A binder for this site on the DUF2262 domain-containing protein from Actinomycetes had to cover a chemically mixed surface. Strands carrying acidic, basic and nonpolar side chains lay beside a loop rich in aromatic rings and accessible backbone groups. Any polar group brought against that surface would give up water and need a partner in return, while any nonpolar group would need somewhere to fit.

The target sequence was: MPHSSLPVPSDWGVFTRATTVLTDGDTLVHDWFTVDGEPELMLRATDSAEATALLPALGAFFADRAAWHRRATDAVVTRFGEGDPEPTELDDAADDLVLATVEVLPGREVVLHLDDSCGQHFPDGYWPAVRFDESGAVVDVTVEA

The starting design, a 63-residue minibinder, was: MREWVEERDDEASRSARALRRFVKETDDREAVLAEIERLSPILGDSASFRKILLQFHKKFGGQ

A model of the two together, with the target as the first chain:
């Protein structure tokens, strides 16, 4: 069966697989993404059937996005703070770290990429990403650059 | 407020930041594409590079 690159409709927009034709004629194939939303949405899939299979993870996220966001910002503070975080520190982080991108990985893990809107927590060009398992539990916090 | 993370002094993070700036500031699609091609081996499958590619398509459209 040929790998399908047909657009994938969803409740949150149509996912397309971007490609970039390189100067030597080869093709760089990108993730599945929508271009018209905030947050940005990305699916890591090899074809449209696999991308479609990841959509329920987005459904779970959007059903309760404020809670996912709070769990993510709490996780960031816990990862990088010293000791147990103060309630005000958690509240401040939730305001400062704005959701930029929702990424879904194979295995229906969700990754929330956060933007440091105040510029005071991370150096310019760095941001935290929080990975959740399929059940919505935080399994990793990373710093991307 | 305090900084949680110190700046990493490595080629990949410097290259990613420079490429993000270049995509934002440069209107010559072919020049940007050439730089993406040059840096792709350094940046690999990083989240930063994948987001830069998304920004490229948002600014210049796909082919």
């Amino acid at each position: 069966m040929p790998h399908s690159s047909l657009p994938v409709p969803s409740d949150w927009g149509v996912f397309t697989r971007a490609t970039t034709v390189l100067t030597d004629g080869d093709t760089l194939v990108h993730d599945w993404f929508t271009v018209d939303g905030e947050p940005e949405l990305m699916l890591r899939a090899t074809d449209s059937a696999e991308a479609t299979a990841l959509l329920p993870a987005l459904g779970a996220f959007f059903a309760d996005r404020a809670a996912w966001h709070r769990r993510a910002t709490d996780a960031v503070v816990t990862r990088f703070g010293e000791g147990d975080p103060e309630p005000t520190e958690l509240d401040d982080a939730a305001d400062d770290l704005v959701l930029a991108t929702v990424e879904v990985l194979p295995g229906r893990e969700v990754v929330l990429h956060l933007d440091d809107s105040c510029g005071q927590h991370f150096p310019d060009g760095y941001w935290p990403a929080v990975r959740f398992d399929e059940s919505g539990a935080v399994v990793d916090v990373t710093v991307e650059a | 407020m305090r900084e949680w993370v110190e700046e990493r002094d490595d080629e990949a993070s410097r290259s990613a930041r420079a490429l993000r700036r270049f995509v934002k500031e440069t209107d010559d699609r072919e020049a940007v594409l050439a730089e993406i091609e040059r840096l792709s081996p350094i940046l690999g499958d990083s989240a930063s590079f994948r987001k830069i590619l998304l920004q490229f398509h948002k600014k210049f459209g796909g082919q």

The structures and binding effects described here are model predictions, and none was measured experimentally.

At the start, the binder's N-terminal loop lay along target residues Gln120 to Tyr126, and its first helix approached the target's Gly125 to Trp127. Its second helix reached the target's Leu22 and Thr23, and its third lay across the strands. Each round was compared with the template, meaning the best design up to that point.

The first round tried R50D in the third helix, and the variant was predicted to bind more weakly. The binder's Arg50 had formed salt bridges with the target's Asp31 and Glu103, despite resting against the like-charged Arg44. Asp50 paired with that arginine instead, while the binder's Asp45 lost its own bridge to it. The reversal probably just moved a salt bridge between neighbours and left a short, strongly hydrated side chain in the interface.

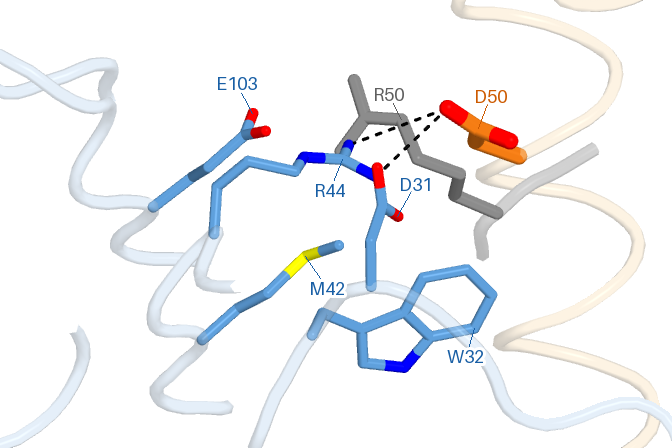
R50D is shown with the target's Asp31, Arg44 and Glu103, with the old side chain in gray, the new one in orange and target residues in blue. These views use one predicted model apiece and draw its polar contacts as dashes; the description keeps to bonds found in a majority of the models.

Round two made E7Q in the N-terminal loop, with essentially no change in predicted binding. Glu7 had rested against the target's Pro123 and Tyr126, whereas the glutamine found no lasting partner, and the binder's Arg8 also let go of Tyr126. Its Lys51 gained a salt bridge to the target's Glu40, which may have offset those losses.

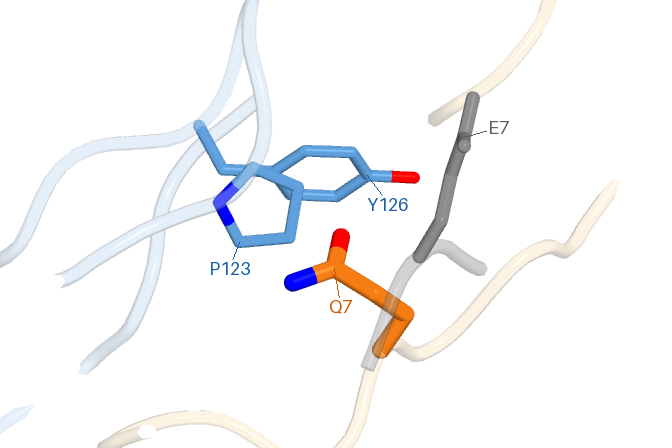
E7Q is shown beside the target's Pro123 and Tyr126.

With K51R in the third helix, the design was about as likely to bind, by the model. Arginine kept the lysine's hydrogen bond to the target's Thr101 and its contact with Trp127, adding packing against His113 and a salt bridge to Asp115. The additions brought no evident benefit, perhaps because a salt bridge often does little more than repay the cost of shedding water.

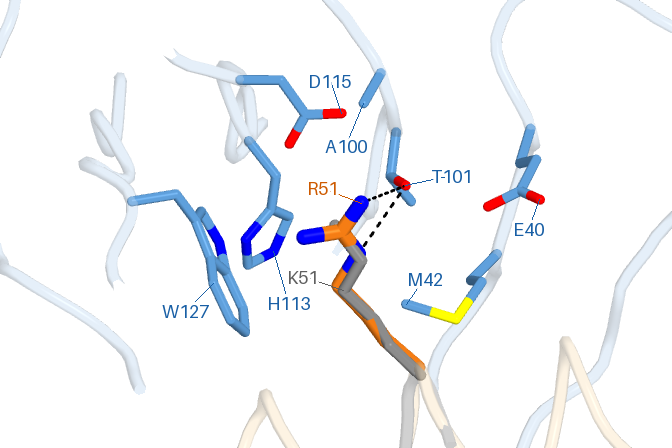
K51R is shown among the target's Thr101, His113, Asp115 and Trp127.

A16G, in the first helix, left predicted binding where it was. Both alanine and glycine only grazed the target's Ala145, so the methyl group apparently contributed little.

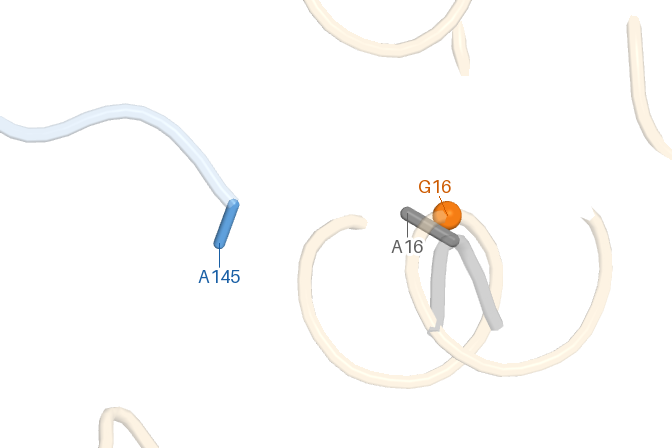
A16G is shown near the target's Ala145.

Round five introduced L33A into the second helix, and the model rated binding about the same. The leucine had only brushed the target's Thr20, Val21 and Leu22, and alanine made no persistent contact. A large nonpolar side chain that was scarcely engaged seemed to cost little when trimmed.

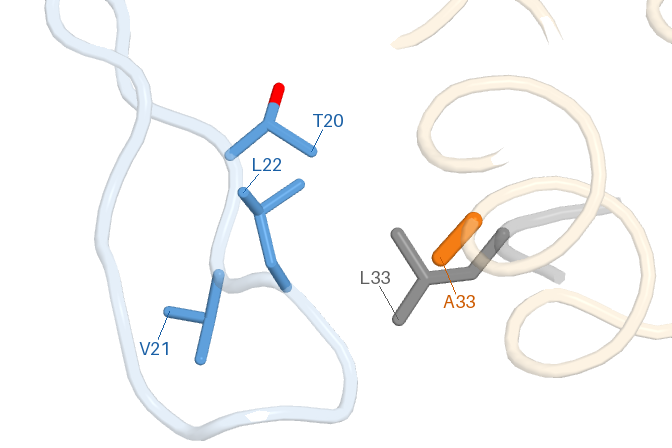
L33A is shown with the target's Thr20, Val21 and Leu22.

R20E and L53F came together in round six, giving a design that was less likely to bind, by the model. Arg20, in the first helix, had donated a hydrogen bond to the backbone of the target's Gly125 and leaned on Trp127. Glutamate could not donate that bond and lost both contacts, and the binder's nearby Arg17 came away from the target's Tyr126. In the third helix, Phe53 kept the leucine's contacts with the target's Leu28 and His30 and added Thr20. The losses around position 20 were the more obvious suspect, but the two replacements could not be separated.

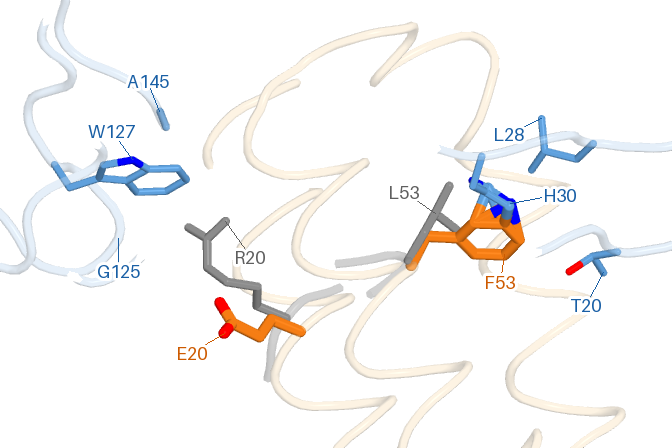
L53F and R20E are shown with the target's Thr20, Leu28, His30, Gly125 and Trp127.

After A47G in the third helix, the binder was expected to bind more weakly. Alanine had made only glancing contact with the target's His113 and Glu144, and glycine made none that lasted. So small a loss hardly explained the result; glycine's flexibility may have loosened this end of the helix.

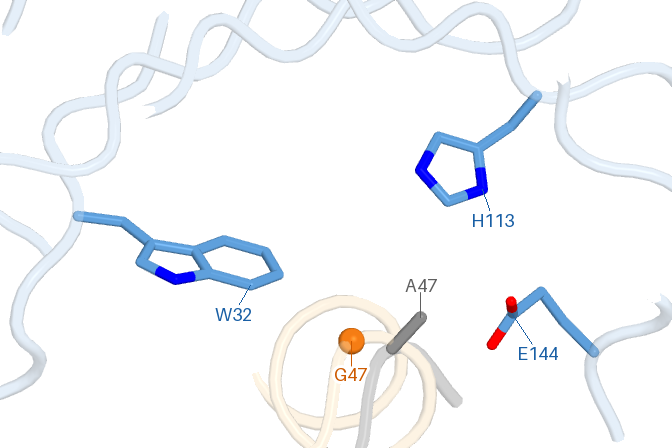
A47G is shown with the target's Trp32, His113 and Glu144.

Shortening a third-helix amide with Q55N made no real difference to predicted binding. Gln55 had hydrogen-bonded to the target's Glu40, which asparagine could hardly reach. That bond appeared dispensable.

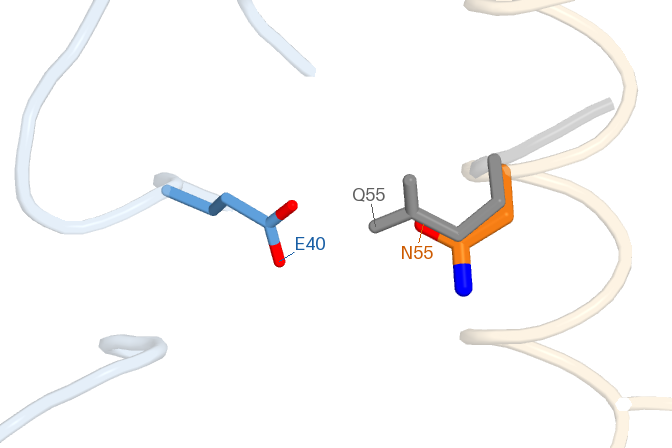
Q55N is shown next to the target's Glu40.

Round nine combined E37R with S48I, and the model predicted weaker binding. Glu37, in the second helix, had packed against the target's Leu22 and hydrogen-bonded to the side chain and backbone of Thr23, though it sat close to the like-charged Asp24. Arginine only skimmed Thr23 and Asp24 and formed no salt bridge. In the third helix, Ile48 touched the target's Trp127 and Ala145 but gave up the serine's hydrogen bond to the Ala145 backbone. The binder's Arg20 also lost its bond to the target's Gly125. Either replacement could have been responsible.

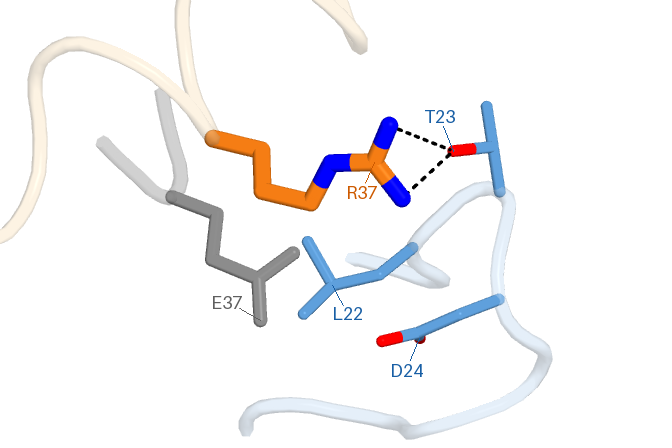
E37R is shown with the target's Leu22, Thr23 and Asp24.

S48N on its own made the design less likely to bind, by the model. Asparagine preserved the hydrogen bond to the target's Ala145 backbone and added packing against Ala145 and Trp127, so the contacts alone did not account for the decline. With isoleucine also appearing in a poorer design, I suspected that this spot next to the target's C-terminus suited only a small side chain.

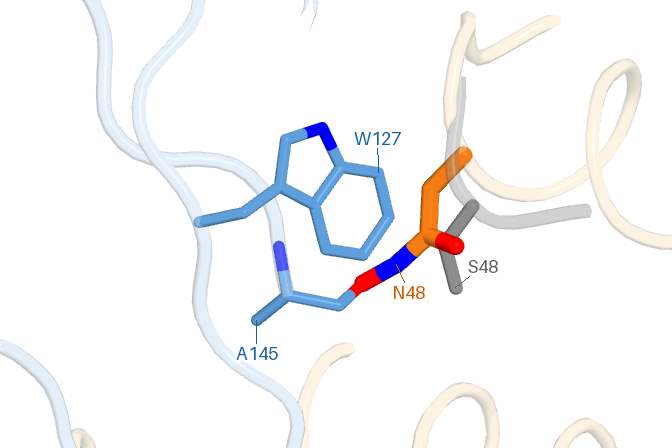
S48N is shown against the target's Trp127 and Ala145.

The pair E3K and R20F was predicted to bind more weakly. In the N-terminal loop, Glu3 had scarcely met the target's Gln120 and His121, while lysine packed against His121 and hydrogen-bonded to the backbone of Gly119 and Phe122. Phe20, however, kept neither of the arginine's contacts with the target's Gly125 and Trp127. That loss may have masked a useful lysine, but Lys3 was never tested alone.

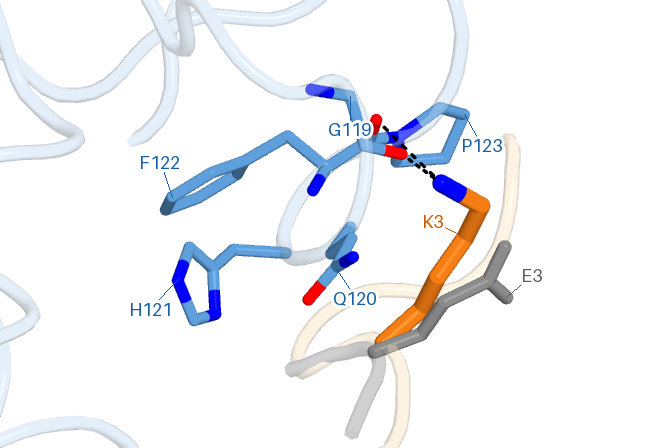
E3K is shown along the target's Gly119 to Pro123.

Round twelve brought R8F and R20H, and predicted binding held about level. In the N-terminal loop, Phe8 retained the backbone hydrogen bond and packing with the target's Tyr126, and exchanged the arginine's bond to the Val143 backbone for packing against Val143 and Ala145. His20 lost the bond to the target's Gly125 and kept just a faint contact with Trp127. Either histidine was a tolerable substitute or the new aromatic packing compensated for it.

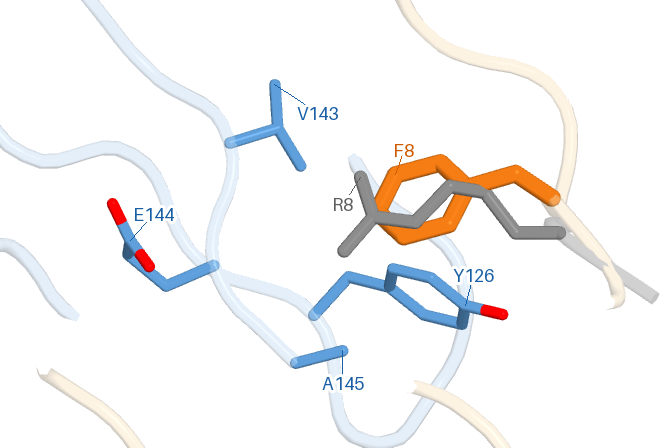
R8F is shown with the target's Tyr126, Val143 and Ala145.

R20P together with F49V gave a variant that the model judged less likely to bind. Pro20 lost hold of the target's Gly125 and Trp127, and in the third helix Val49 no longer reached the target's Leu28 as phenylalanine had. Proline, lacking a backbone NH, could also have distorted the first helix. Both replacements removed contacts, so the blame could not be assigned.

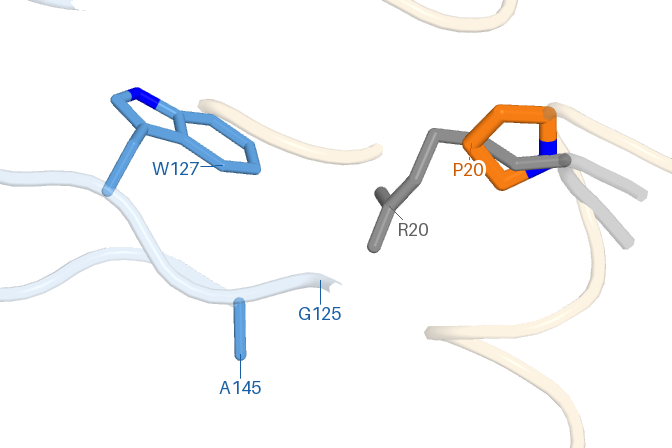
R20P is shown near the target's Gly125, Trp127 and Ala145.

Round fourteen tried E3L in the N-terminal loop, and the design was predicted to bind more tightly. Where glutamate had hovered at the edge of the target's Gln120 and His121, leucine packed against both and extended to Phe122 and Pro123. These rings offered faces that a nonpolar side chain could cover without the cost of dehydrating a charge, which probably explained the gain. The binder's Gln55 lost its bond to the target's Glu40, again without apparent harm. This design became the template.

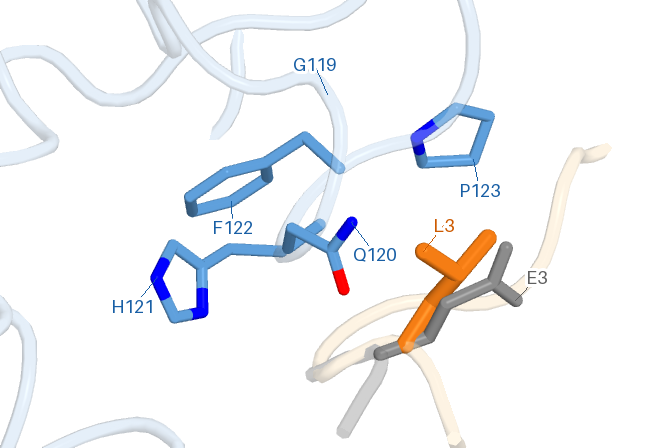
E3L is shown along the target's Gly119 to Pro123.

R20L, made on the Leu3 template, was predicted to bind more weakly. Leucine kept neither the hydrogen bond to the target's Gly125 nor the packing against Trp127, and farther away the binder's Lys51 lost its bond to the target's Thr101. Here the loss of Arg20 was isolated. Its long reach and hydrogen-bond donors seemed to matter, although the earlier histidine result left room for a substitute in the right company.

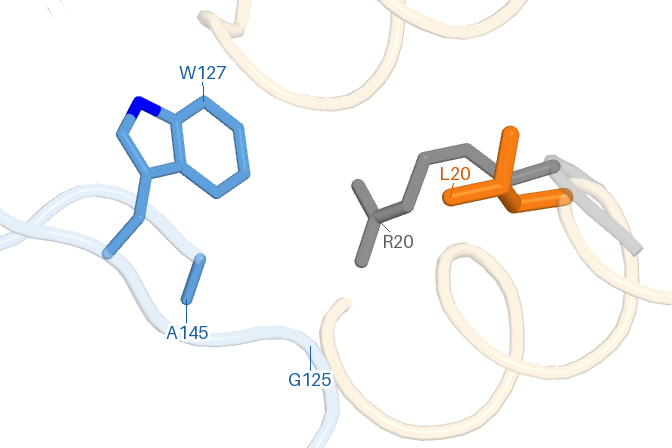
R20L is shown with the target's Gly125, Trp127 and Ala145.

With R50I in the third helix, the binder was more likely to bind, by the model. The arginine's salt bridges to the target's Asp31 and Glu103 disappeared, as did its uncomfortable proximity to Arg44. Isoleucine settled instead against the target's Ala18, His30, Trp32 and Met42, and the binder's Asp45 shifted from the target's Arg44 to a hydrogen bond with His30. Taken with the aspartate result, this suggested that the position was better served by nonpolar packing than by either charge. Ile50 joined Leu3 in the template.

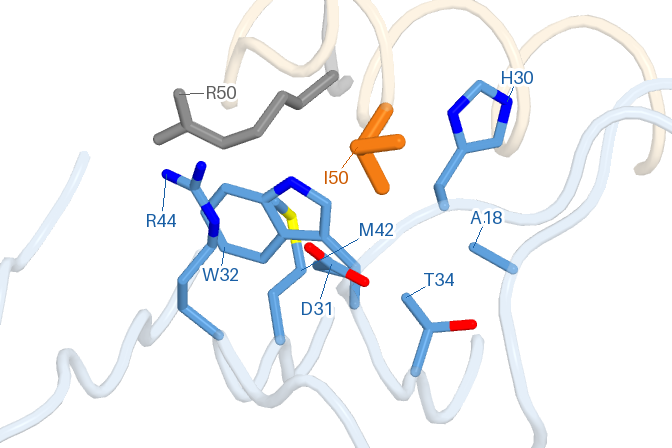
R50I is shown among the target's Ala18, His30, Asp31, Trp32, Met42 and Arg44.

E37G, in the second helix, left the predicted affinity roughly unchanged. Glycine surrendered the glutamate's hydrogen bonds to the target's Thr23 and only lightly touched the stretch from Thr20 to Thr23. Those bonds were apparently worth little overall, perhaps because they required a carboxylate near the target's Asp24.

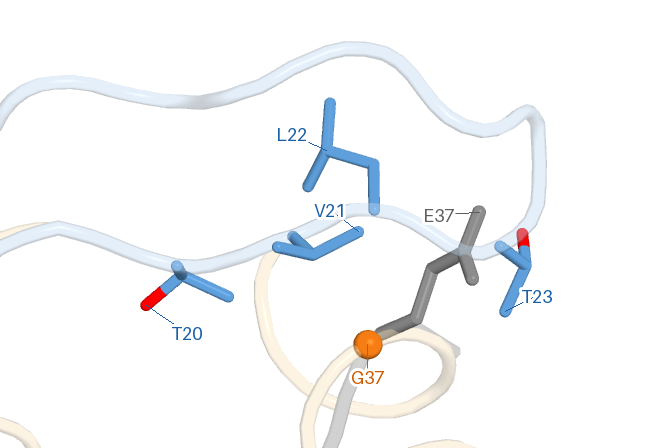
E37G is shown beside the target's Thr20 to Thr23.

Round eighteen placed Q63V at the binder's C-terminus, and the variant was predicted to bind far more weakly. Neither glutamine nor valine made a sustained contact with the target. Elsewhere, the binder's Asp45 lost its hold on the target's His30 and the Asp31 backbone, while its Leu33 moved against the target's Leu22 and Thr23. This pointed to a shifted pose, but nothing local explained so large a drop.

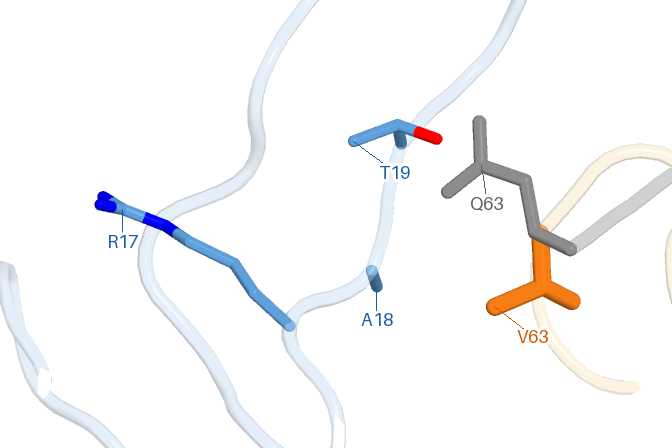
Q63V is shown with the target's Arg17, Ala18 and Thr19, with the old binder superimposed on the new pose.

Round nineteen paired R8L with E37K, and the model predicted tighter binding. Leu8 kept the arginine's packing and backbone hydrogen bond with the target's Tyr126. Lys37 gave up the glutamate's bonds to the target's Thr23, stayed against Leu22 and formed the salt bridge with Asp24 that arginine had not made in round nine. The binder's first three residues also gained hydrogen bonds to the target's His121 and Phe122, although its Trp4 left the target's Val76 and Val77. The salt bridge was an attractive explanation, but neither replacement was tested alone, and both were carried forward.

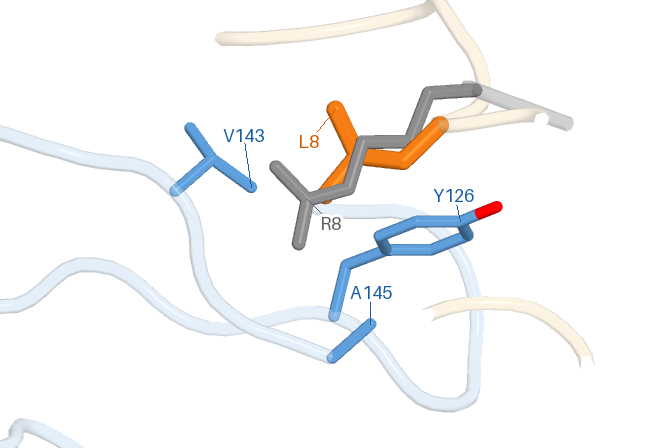
R8L is shown with the target's Tyr126, Val143 and Ala145.

That design was the best overall, carrying E3L, R8L, E37K and R50I. It was predicted to bind far more tightly than the starting design, and the model was confident of its interface.

Its sequence was: MRLWVEELDDEASRSARALRRFVKETDDREAVLAEIKRLSPILGDSASFIKILLQFHKKFGGQ

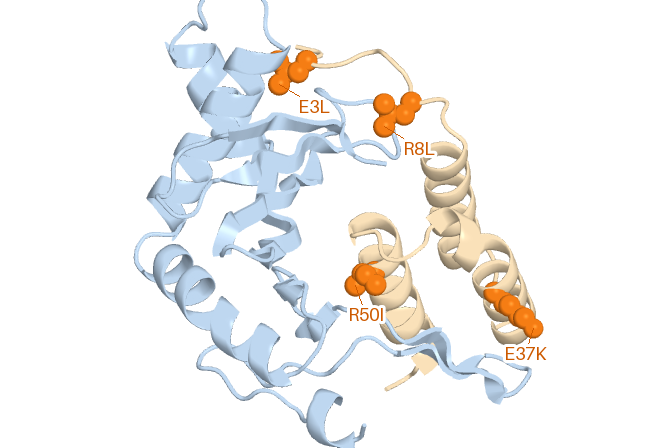
The whole final complex is shown with the target in pale blue, the binder in pale orange and the side chains that differ from the start as orange spheres.

Taken together, the predictions favored nonpolar packing in two regions. At the target's aromatic loop, they favored leucine at binder position 3, against His121 and Phe122. Beside it, the binder's Trp4, never varied, covered the target's Phe80, Phe122 and Tyr126, with backbone hydrogen bonds securing the segment. Binder position 8 kept its grip on the target's Tyr126 as arginine, phenylalanine or leucine. On the strands, the predictions favored isoleucine at binder position 50, against the target's His30, Trp32 and Met42, with the binder's Phe49, Leu53 and Leu54 packing alongside.

Around these patches, the predictions favored polar groups of the right reach: arginine at binder position 20 by the target's Trp127, serine at 48 against the target's Ala145 backbone, a basic residue at 51 by the target's Thr101 and, less certainly, lysine at 37 facing the target's Asp24. They argued against either charge at binder position 50, larger side chains at 48, glycine at 47, leucine at 20 and, for unclear reasons, valine at 63. Extra polar contacts alone did not reliably improve predicted binding; the clearest gains came where a charged side chain gave way to a nonpolar one with aromatic surface to cover.